Mutations in a Nanobody Against a Streptomyces TetR Family Regulator

The target is a TetR family transcriptional regulator from Streptomyces, or possibly one domain of it, and the binder is a nanobody. Residues are numbered sequentially along each chain shown.

Target sequence: MIHPDPRLEQVARERRLIGEAAARLLAGTPQRSEGKLTVASLAIESGVPRHRLYEHHAESLSQFKASAGGGPLTPNQQALQQRLEDAQARVASLEADNKLLQRRISSLSAIIAELSHEAHGENVVVLPRRRRSPTNNVP

Starting nanobody: EVQLVESGGGLVQAGGSLRLSCVASGITISGYRIAWYRQPPGNERDWVATIYRGQTTYADSVKGRFTVSRDNAKNTLYLQMNSLEPEDTATYYCWDIDRKIWGQGTLVTVSS

Folding the sequences together gives this model.
């Protein structure tokens, strides 16, 4: 029987803790630290000592530092960031519209199918049924 | 004086959309972590979303429906809320995480 290398398991566990801690710090929802965007806070928040961050998690640390950034952006960087944010918002809005229209089509298809059954279906094309999210009964 | 002022709340039908604004005065919001929170009636404030330098994160309950954006020239943060449901009924606040400044809130009511 081959046992997992304890050192590899520790590094894998630490990487997950670091990722979760970095996400909490960036979101402003810390659980253990004061919530500053610093390596010290990352160590406290993740529970991984700072020296291990530098020695075994250089990639995670580099990613956190990039996401945490530093100082104000230049005007060009701000303009590019604004354009990215605007594009992302437009994509999200269009995706939401698409989902809404699909729900409306499903709802109308269900109505058409019901009417087709009552009229014996001869003049109405049956369309895909409306999909409804389940709601738990209150009792 | 330093304030965050939310606006854009109101009554909306389920399935509808609403866009909230948070205008900052006395401070700039560029380069700081700014969040949206909401307080449903009779409950505590819940985190909704955060924006920091173009990076956005969302609570699971709003992912795919809500979008945060920022207009640095207007010093304004936006929350676009789509596919609204009655459970989204709450007072929505903006929060400057780094400087610990709350807005006054704007009420959103989603009717069936």
């Amino acid at each position: 029987m081959i046992h997992p290398d304890p050192r590899l398991e520790q590094v894998a566990r630490e990487r997950r803790l670091i990722g979760e801690a970095a996400a909490r710090l960036l979101a402003g929802t810390p659980q253990r630290s004061e919530g500053k965007l610093t390596v010290a806070s990352l160590a406290i928040e993740s529970g991984v000592p700072r020296h291990r961050l530098y020695e075994h998690h250089a990639e995670s640390l580099s990613q956190f530092k990039a996401s945490a950034g530093g100082g104000p952006l230049t005007p060009n960087q701000q303009a590019l960031q604004q354009r990215l944010e605007d594009a992302q918002a437009r994509v999200a809005s269009l995706e939401a519209d698409n989902k809404l229209l699909q729900r409306r089509i499903s709802s109308l298809s269900a109505i058409i199918a019901e009417l087709s059954h009552e009229a014996h279906g001869e003049n109405v094309v049956v369309l895909p049924r409306r999909r409804r999210s389940p709601t738990n009964n209150v009792p | 004086e330093v304030q965050l002022v939310e606006s854009g709340g109101g009554l909306v039908q389920a399935g509808g959309s609403l866009r909230l604004s948070c205008v900052a005065s006395g401070i700039t919001i560029s380069g700081y972590r700014i969040a949206w929170y909401r307080q449903p009636p009779g409950n505590e404030r819940d985190w909704v979303a955060t924006i920091y330098r173009g990076q956005t994160t969302y609570a699971d309950s709003v992912k795919g429906r809500f979008t945060v954006s920022r207009d640095n020239a207007k010093n304004t943060l936006y929350l676009q809320m789509n596919s609204l449901e009655p459970e989204d009924t709450a007072t929505y606040y903006c929060w400057d995480i780094d400087r610990k400044i709350w807005g006054q809130g704007t009420l959103v009511t989603v009717s069936s």

Every structure and every binding effect described here is computed, by judging modelled interfaces, and none has been measured.

The first mutant carries R33F in CDR1, the nanobody's first binding loop. It is predicted to bind far worse than its parent, the starting design, which therefore stays in place. In the parent, the Arg33 side chain hydrogen-bonds to the backbone of target residues Leu25 and Gly35 and lies against Leu26 and Leu37. With Phe33 the model settles on no reliable placement, so its new contacts cannot be read. A likely reason is that phenylalanine, though it suits leucines, has no side-chain group able to make those hydrogen bonds.

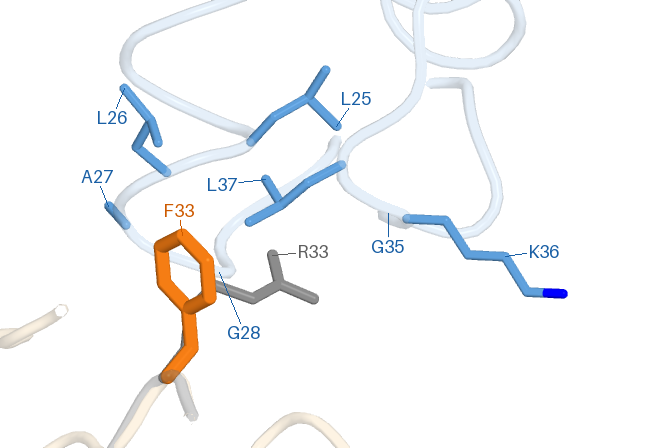
R33F laid onto the parent's pose, with the old side chain in gray, the new one in orange and target residues, among them Leu25, Leu26, Gly35 and Leu37, in blue. Throughout, dashed lines are the polar contacts of just the one model drawn; some don't hold up in repeat predictions, and the text doesn't count them.

The second mutant is T57F, at the end of CDR2, the second binding loop. It ranks far higher than the parent in the prediction and becomes the new parent. Thr57 makes only slight contact with target Ala27, whereas Phe57 rests against both Leu26 and Ala27, two helix residues with nonpolar side chains. The gain probably comes from a small, partly polar side chain giving way to a large nonpolar one on a greasy patch.

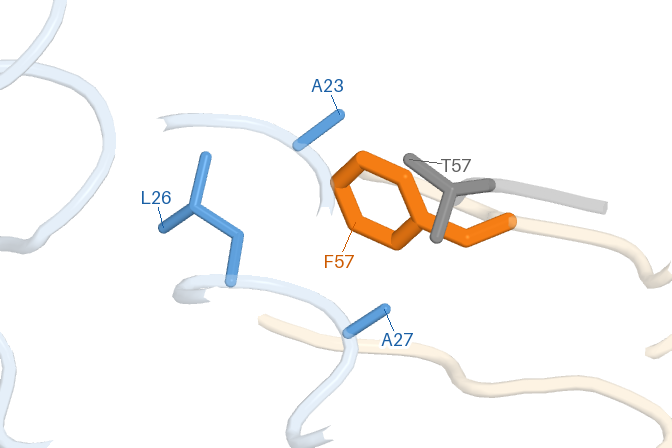
T57F beside target residues Ala23, Leu26 and Ala27.

Y52F, also in CDR2, removes a single hydroxyl group from the parent. This mutant is expected to bind about as well as the parent, and the mutation is not carried forward. Tyr52 touches Leu26, Leu37 and Ala68 of the target and hydrogen-bonds through its side chain to the backbone of Ala68. Phe52 keeps all three packing contacts and loses only the hydrogen bond. This suggests that the aromatic ring matters more here than the hydroxyl.

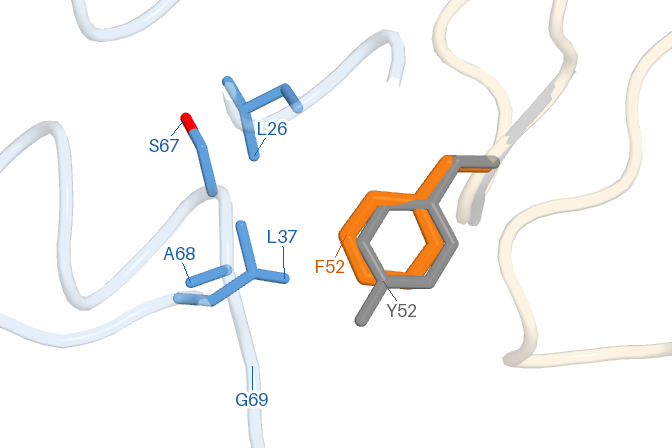
Y52F beside target residues Leu26, Leu37 and Ala68.

The next mutant, F57I, returns to the position just filled by phenylalanine. It comes out behind the parent in the prediction, so Phe57 is kept. The listed contacts do not show why, since Ile57 still packs against target Leu26 and Ala27, just as Phe57 does. Isoleucine is nonpolar too, but smaller and not aromatic, and it may simply cover less of the patch.

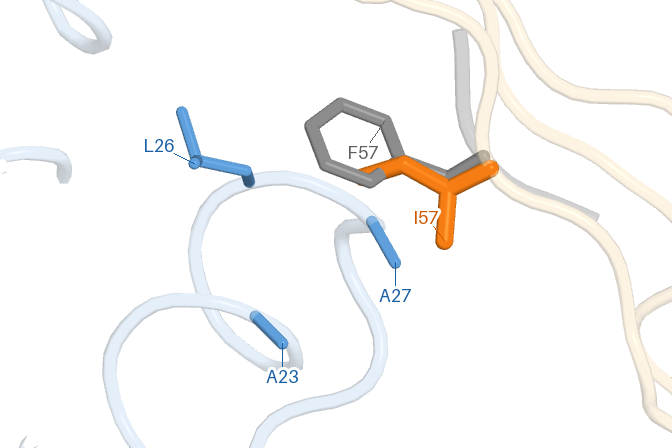
F57I beside target residues Ala23, Leu26 and Ala27.

G54R places a long, positively charged side chain in the middle of CDR2. The mutant ranks level with the parent, and the parent is retained. Gly54 offers a backbone hydrogen bond to target Glu85. Arg54 gives that up and lies against Leu84 and Gln88 instead, while the backbone hydrogen bond from the nanobody's framework residue Asn72 to target Gln82 also disappears. The new packing may roughly offset what is lost.

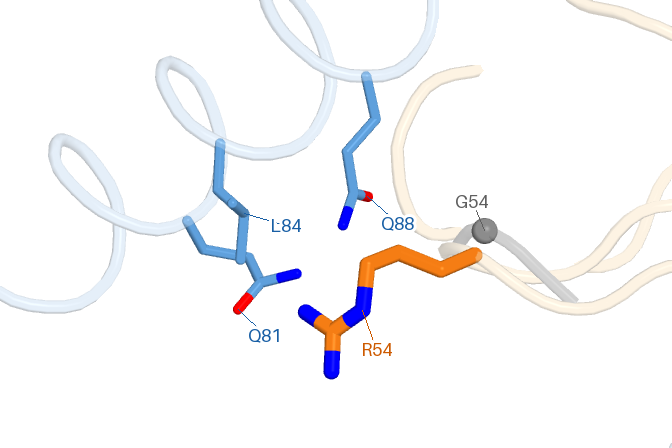
G54R, with the old binder laid onto the new pose, beside target residues Gln81, Leu84 and Gln88.

R33E reverses the charge at the CDR1 position tried first. The mutant is expected to be a weaker binder than the parent, which remains unchanged. The model now puts the nanobody in a different pose, where Glu33 forms a salt bridge with target Arg50, hydrogen-bonds to the backbone of His51 and packs against His51. The contacts of Arg33 with Leu25, Leu26, Gly35 and Leu37 are gone. A negative side chain seems to seek a positive partner elsewhere on the target, at the cost of the original site.

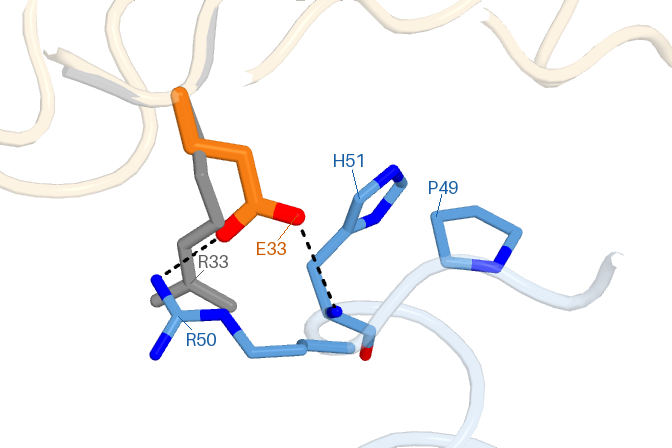
R33E, with the old binder laid onto the new pose, beside target residues Pro49, Arg50 and His51.

Two mutations come together in G54T + I97F, the second of them in CDR3, the third binding loop. The double mutant is predicted to bind better than the parent and takes its place. Gly54 loses its backbone hydrogen bond to target Glu85, and Thr54 makes no lasting contact with the target. Ile97 touches only Gly28, while Phe97 reaches Gly28, Pro30 and Gly35, all in target loops. The wider contact of the larger, aromatic side chain is a plausible source of the gain, but the two mutations are not separated here, so neither can be given the credit.

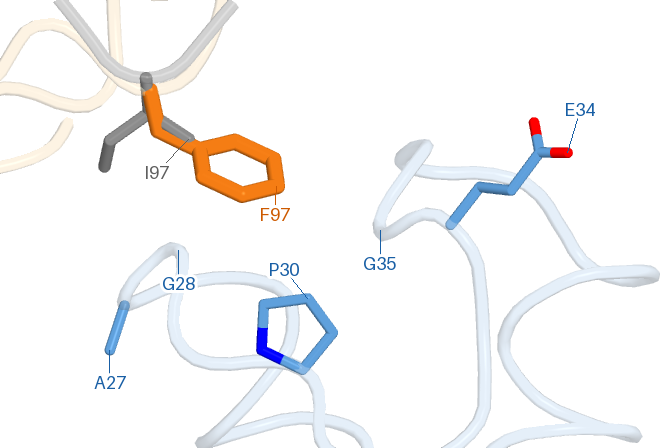
I97F, from the double mutant, beside target residues Gly28, Pro30 and Gly35.

S30H changes a CDR1 residue at the rim of the interface. The mutant comes out about even with the parent, and Ser30 stays. Ser30 makes only a glancing contact with target Leu73, and His30 finds no steady partner at all. With so little contact before or after, a small effect is what one would expect.

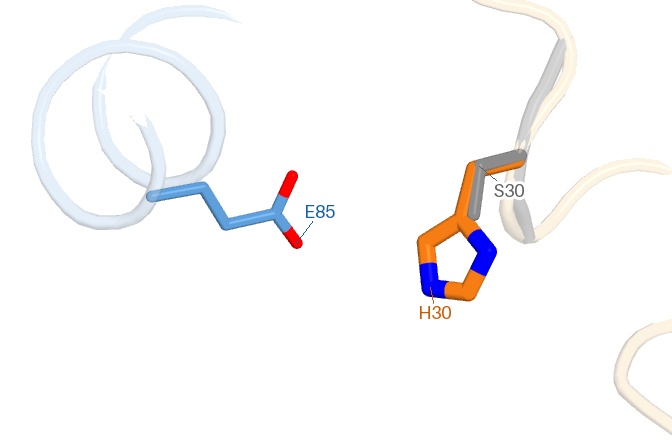
S30H, with the old binder laid onto the new pose, near target residue Glu85.

Q55L exchanges a polar CDR2 side chain for a nonpolar one. In the prediction the mutant comes out ahead of the parent, and Leu55 is carried forward. Gln55 packs against target Ser67 and hydrogen-bonds to its backbone. Leu55 drops both contacts and packs against Leu26 instead, while the neighboring Phe57 also gains contact with Ala23. A nonpolar side chain meeting a leucine is a sound match, and here it appears to be worth more than the hydrogen bond it replaces.

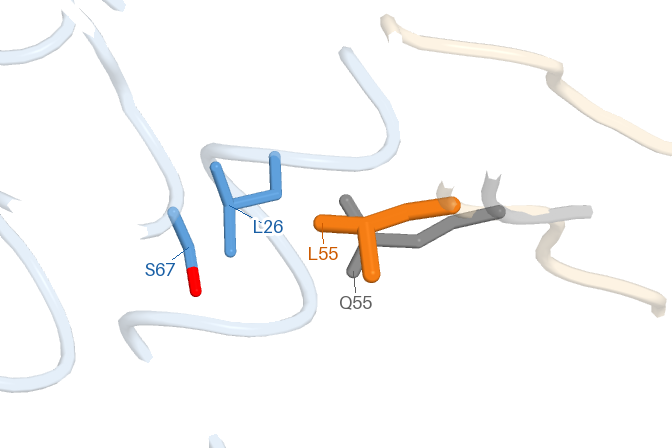
Q55L beside target residues Leu26 and Ser67.

R53G + F97I strips the CDR2 side chain at position 53 and puts isoleucine back at position 97. This double mutant is predicted to bind far worse than the parent, so both residues stay as they are. Arg53 packs against target Leu73, but Gly53 only grazes Gly70. Phe97 touches Gly28, Pro30 and Gly35, but Ile97 keeps only Gly28. Tyr52 gains a contact with Gly70, and the backbone hydrogen bond from Asn72 to Gln82 is lost. Both mutations shrink a side chain at the interface, which fits the result, though how the loss divides between them is unknown.

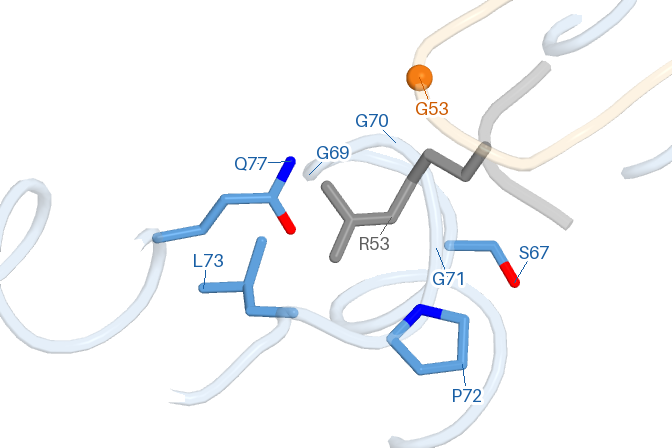
R53G, from the double mutant, beside target residues Gly70, Gly71, Pro72 and Leu73.

Y52L replaces the ring at position 52 with a smaller, branched nonpolar side chain. The mutant is expected to be a far weaker binder than the parent, and Tyr52 is kept. Leu52 makes only faint contact with target Leu26, Ser67 and Ala68, in place of the firm packing of Tyr52 on Leu26, Leu37 and Ala68. Other binder residues lose contacts as well: Arg33 its hydrogen bond to the backbone of Gly35, Leu55 its packing on Leu26, and Phe97 its packing on Pro30. Nonpolar character alone does not seem to be enough here without the size of an aromatic ring.

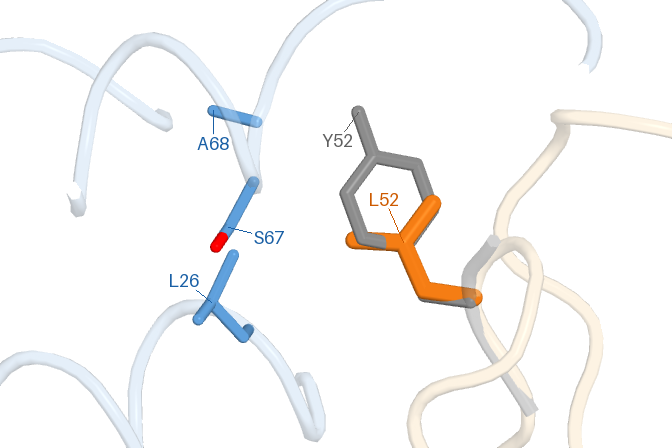
Y52L, with the old binder laid onto the new pose, beside target residues Leu26, Ser67 and Ala68.

Y32R turns to the neighbor of Arg33 in CDR1. It ranks far lower than the parent in the prediction, and the parent holds. Tyr32 packs against target Pro72, while Arg32 finds no steady contact. The whole pose shifts, and Arg33 loses its packing on Leu26 and Leu37 along with its hydrogen bond to the backbone of Gly35. An aromatic ring sits well against a proline, and a charged, flexible side chain is probably a poor substitute.

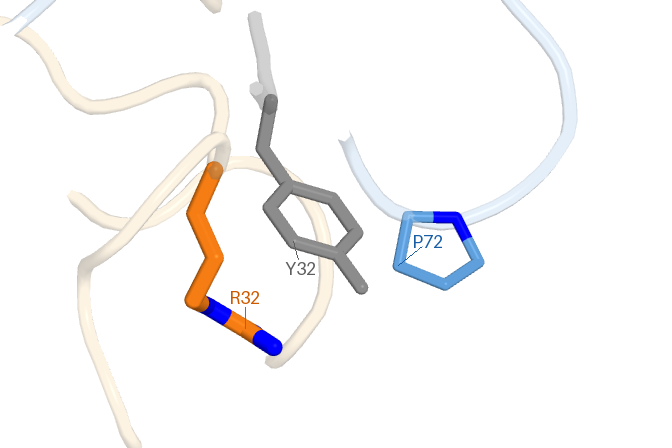
Y32R beside target residue Pro72.

R33H tests a smaller side chain that can still form hydrogen bonds. The mutant is predicted to bind far worse than the parent, so Arg33 remains. Arg33 still holds the backbone of target Leu25 and Gly35 and packs on Leu26 and Leu37, but the model gives no dependable pose for His33, so what it touches is unknown. Histidine is shorter than arginine, and it may be unable to make all of these contacts at once.

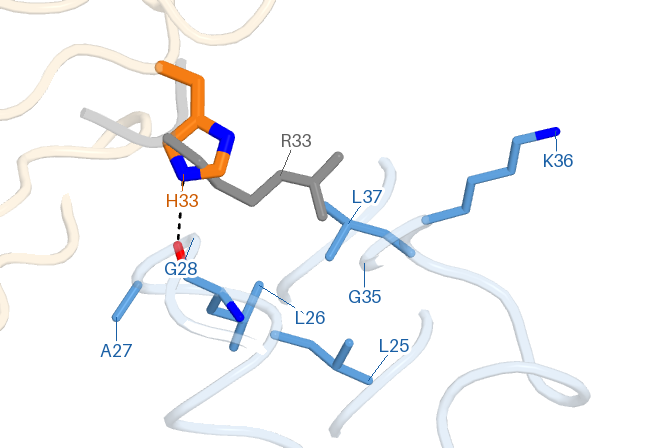
R33H beside target residues Leu25, Leu26, Gly35 and Leu37.

Y52K puts a long, positively charged side chain where the tyrosine ring lies. It too falls far behind the parent in the prediction, and Tyr52 is retained. The parent's contacts here are packing on target Leu26, Leu37 and Ala68 and a hydrogen bond to the backbone of Ala68. No trustworthy pose emerges for Lys52. A charged group is a poor match for a largely nonpolar surface, which probably counts against it.

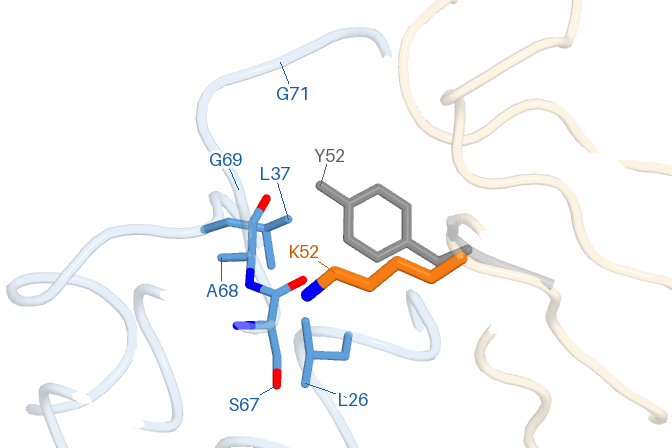
Y52K laid onto the parent's pose, beside target residues Leu26, Leu37 and Ala68.

F57W keeps an aromatic side chain at position 57 but makes it larger. The mutant is predicted to bind worse than the parent, and Phe57 stays. Phe57 packs against target Ala23, Leu26 and Ala27, whereas Trp57 keeps Leu26 and Ala27 but not Ala23. The nearby Leu55 also loses its contact with Leu26. The bulkier ring may crowd a space that phenylalanine fills well.

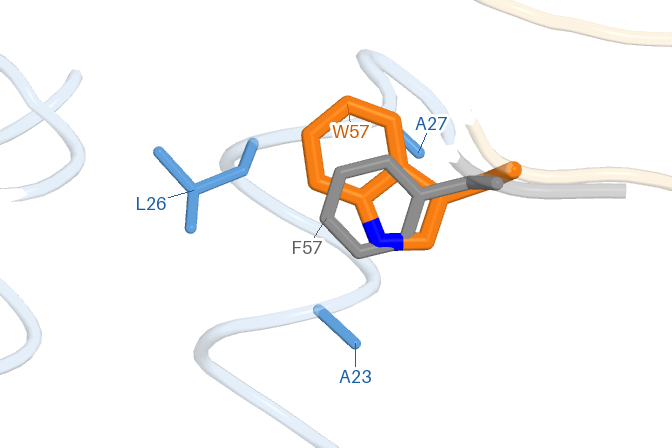
F57W beside target residues Ala23, Leu26 and Ala27.

F57V goes the other way, to a small nonpolar side chain. This mutant is expected to bind far worse than the parent, which is again kept. Of the three target residues that Phe57 touches, Val57 holds on to Ala27 alone, losing Ala23 and Leu26. Valine is nonpolar, but it is probably too small to span the patch.

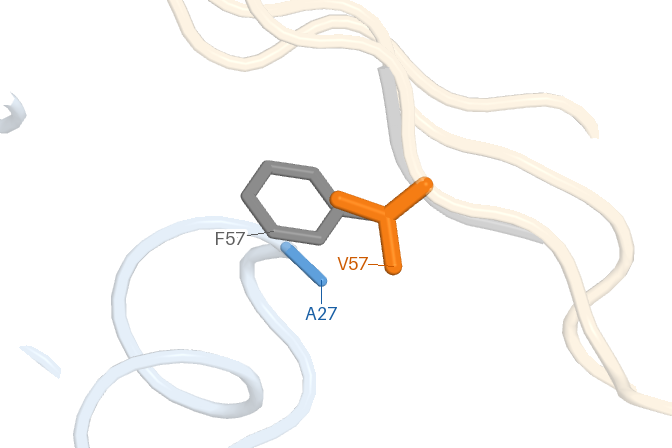
F57V, with the old binder laid onto the new pose, beside target residue Ala27.

Y52S trims the tyrosine down to a short polar side chain. The mutant ranks far below the parent in the prediction, and Tyr52 stays in the design. Serine keeps a hydroxyl but has no ring to lay against Leu26, Leu37 and Ala68 of the target, and the model finds no convincing pose for it. The missing ring is the likeliest cause.

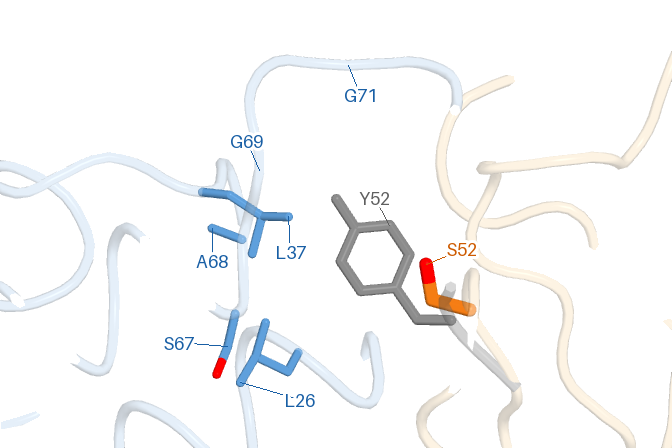
Y52S laid onto the parent's pose, beside target residues Leu26, Leu37 and Ala68.

The best design overall is therefore the parent that carries T57F, G54T + I97F and Q55L. It is predicted to bind far better than the starting nanobody.

Final nanobody: EVQLVESGGGLVQAGGSLRLSCVASGITISGYRIAWYRQPPGNERDWVATIYRTLTFYADSVKGRFTVSRDNAKNTLYLQMNSLEPEDTATYYCWDFDRKIWGQGTLVTVSS

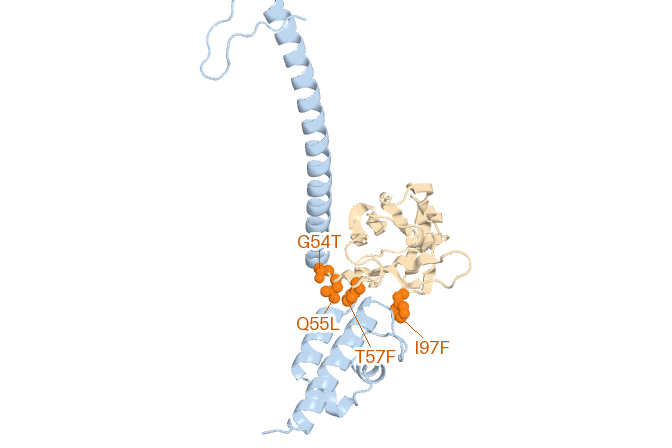
The whole final complex, with the target in pale blue, the nanobody in pale orange and the side chains that differ from the start as orange spheres.

Taken together, the predictions favor a binder that lays nonpolar and aromatic side chains over the target's Leu26 and the residues around it, with one arginine reaching the backbone nearby. Position 33 wants that arginine: phenylalanine, glutamate and histidine all rank lower, so neither bulk nor hydrogen-bonding ability alone seems to be enough. Position 52 wants an aromatic ring. Phenylalanine does about as well as tyrosine there, while leucine, lysine and serine are all far worse.

Position 57 favors phenylalanine over threonine, isoleucine, valine and tryptophan, which points to a nonpolar site with a preferred size. Position 55 favors leucine over glutamine, and position 32 favors tyrosine, against Pro72, over arginine. At position 97 phenylalanine looks better than isoleucine, and at position 53 arginine looks better than glycine, but both remain tentative, because these residues were changed only alongside others. Positions 30 and 54 appear more forgiving, though threonine at 54 was never tried alone. Thr50, which hydrogen-bonds to the backbone of Ala27, and Arg70, which forms a salt bridge with Glu85, were never varied, so their importance is open.

What the predictions advise against is a charged or small polar side chain at position 52, a shrunken side chain at position 57, and any of the tested replacements for Arg33. They also suggest that a hydrogen bond at the interface can be worth giving up when a well-fitted nonpolar contact takes its place, as at position 55, but not that hydrogen bonds in general can be spared.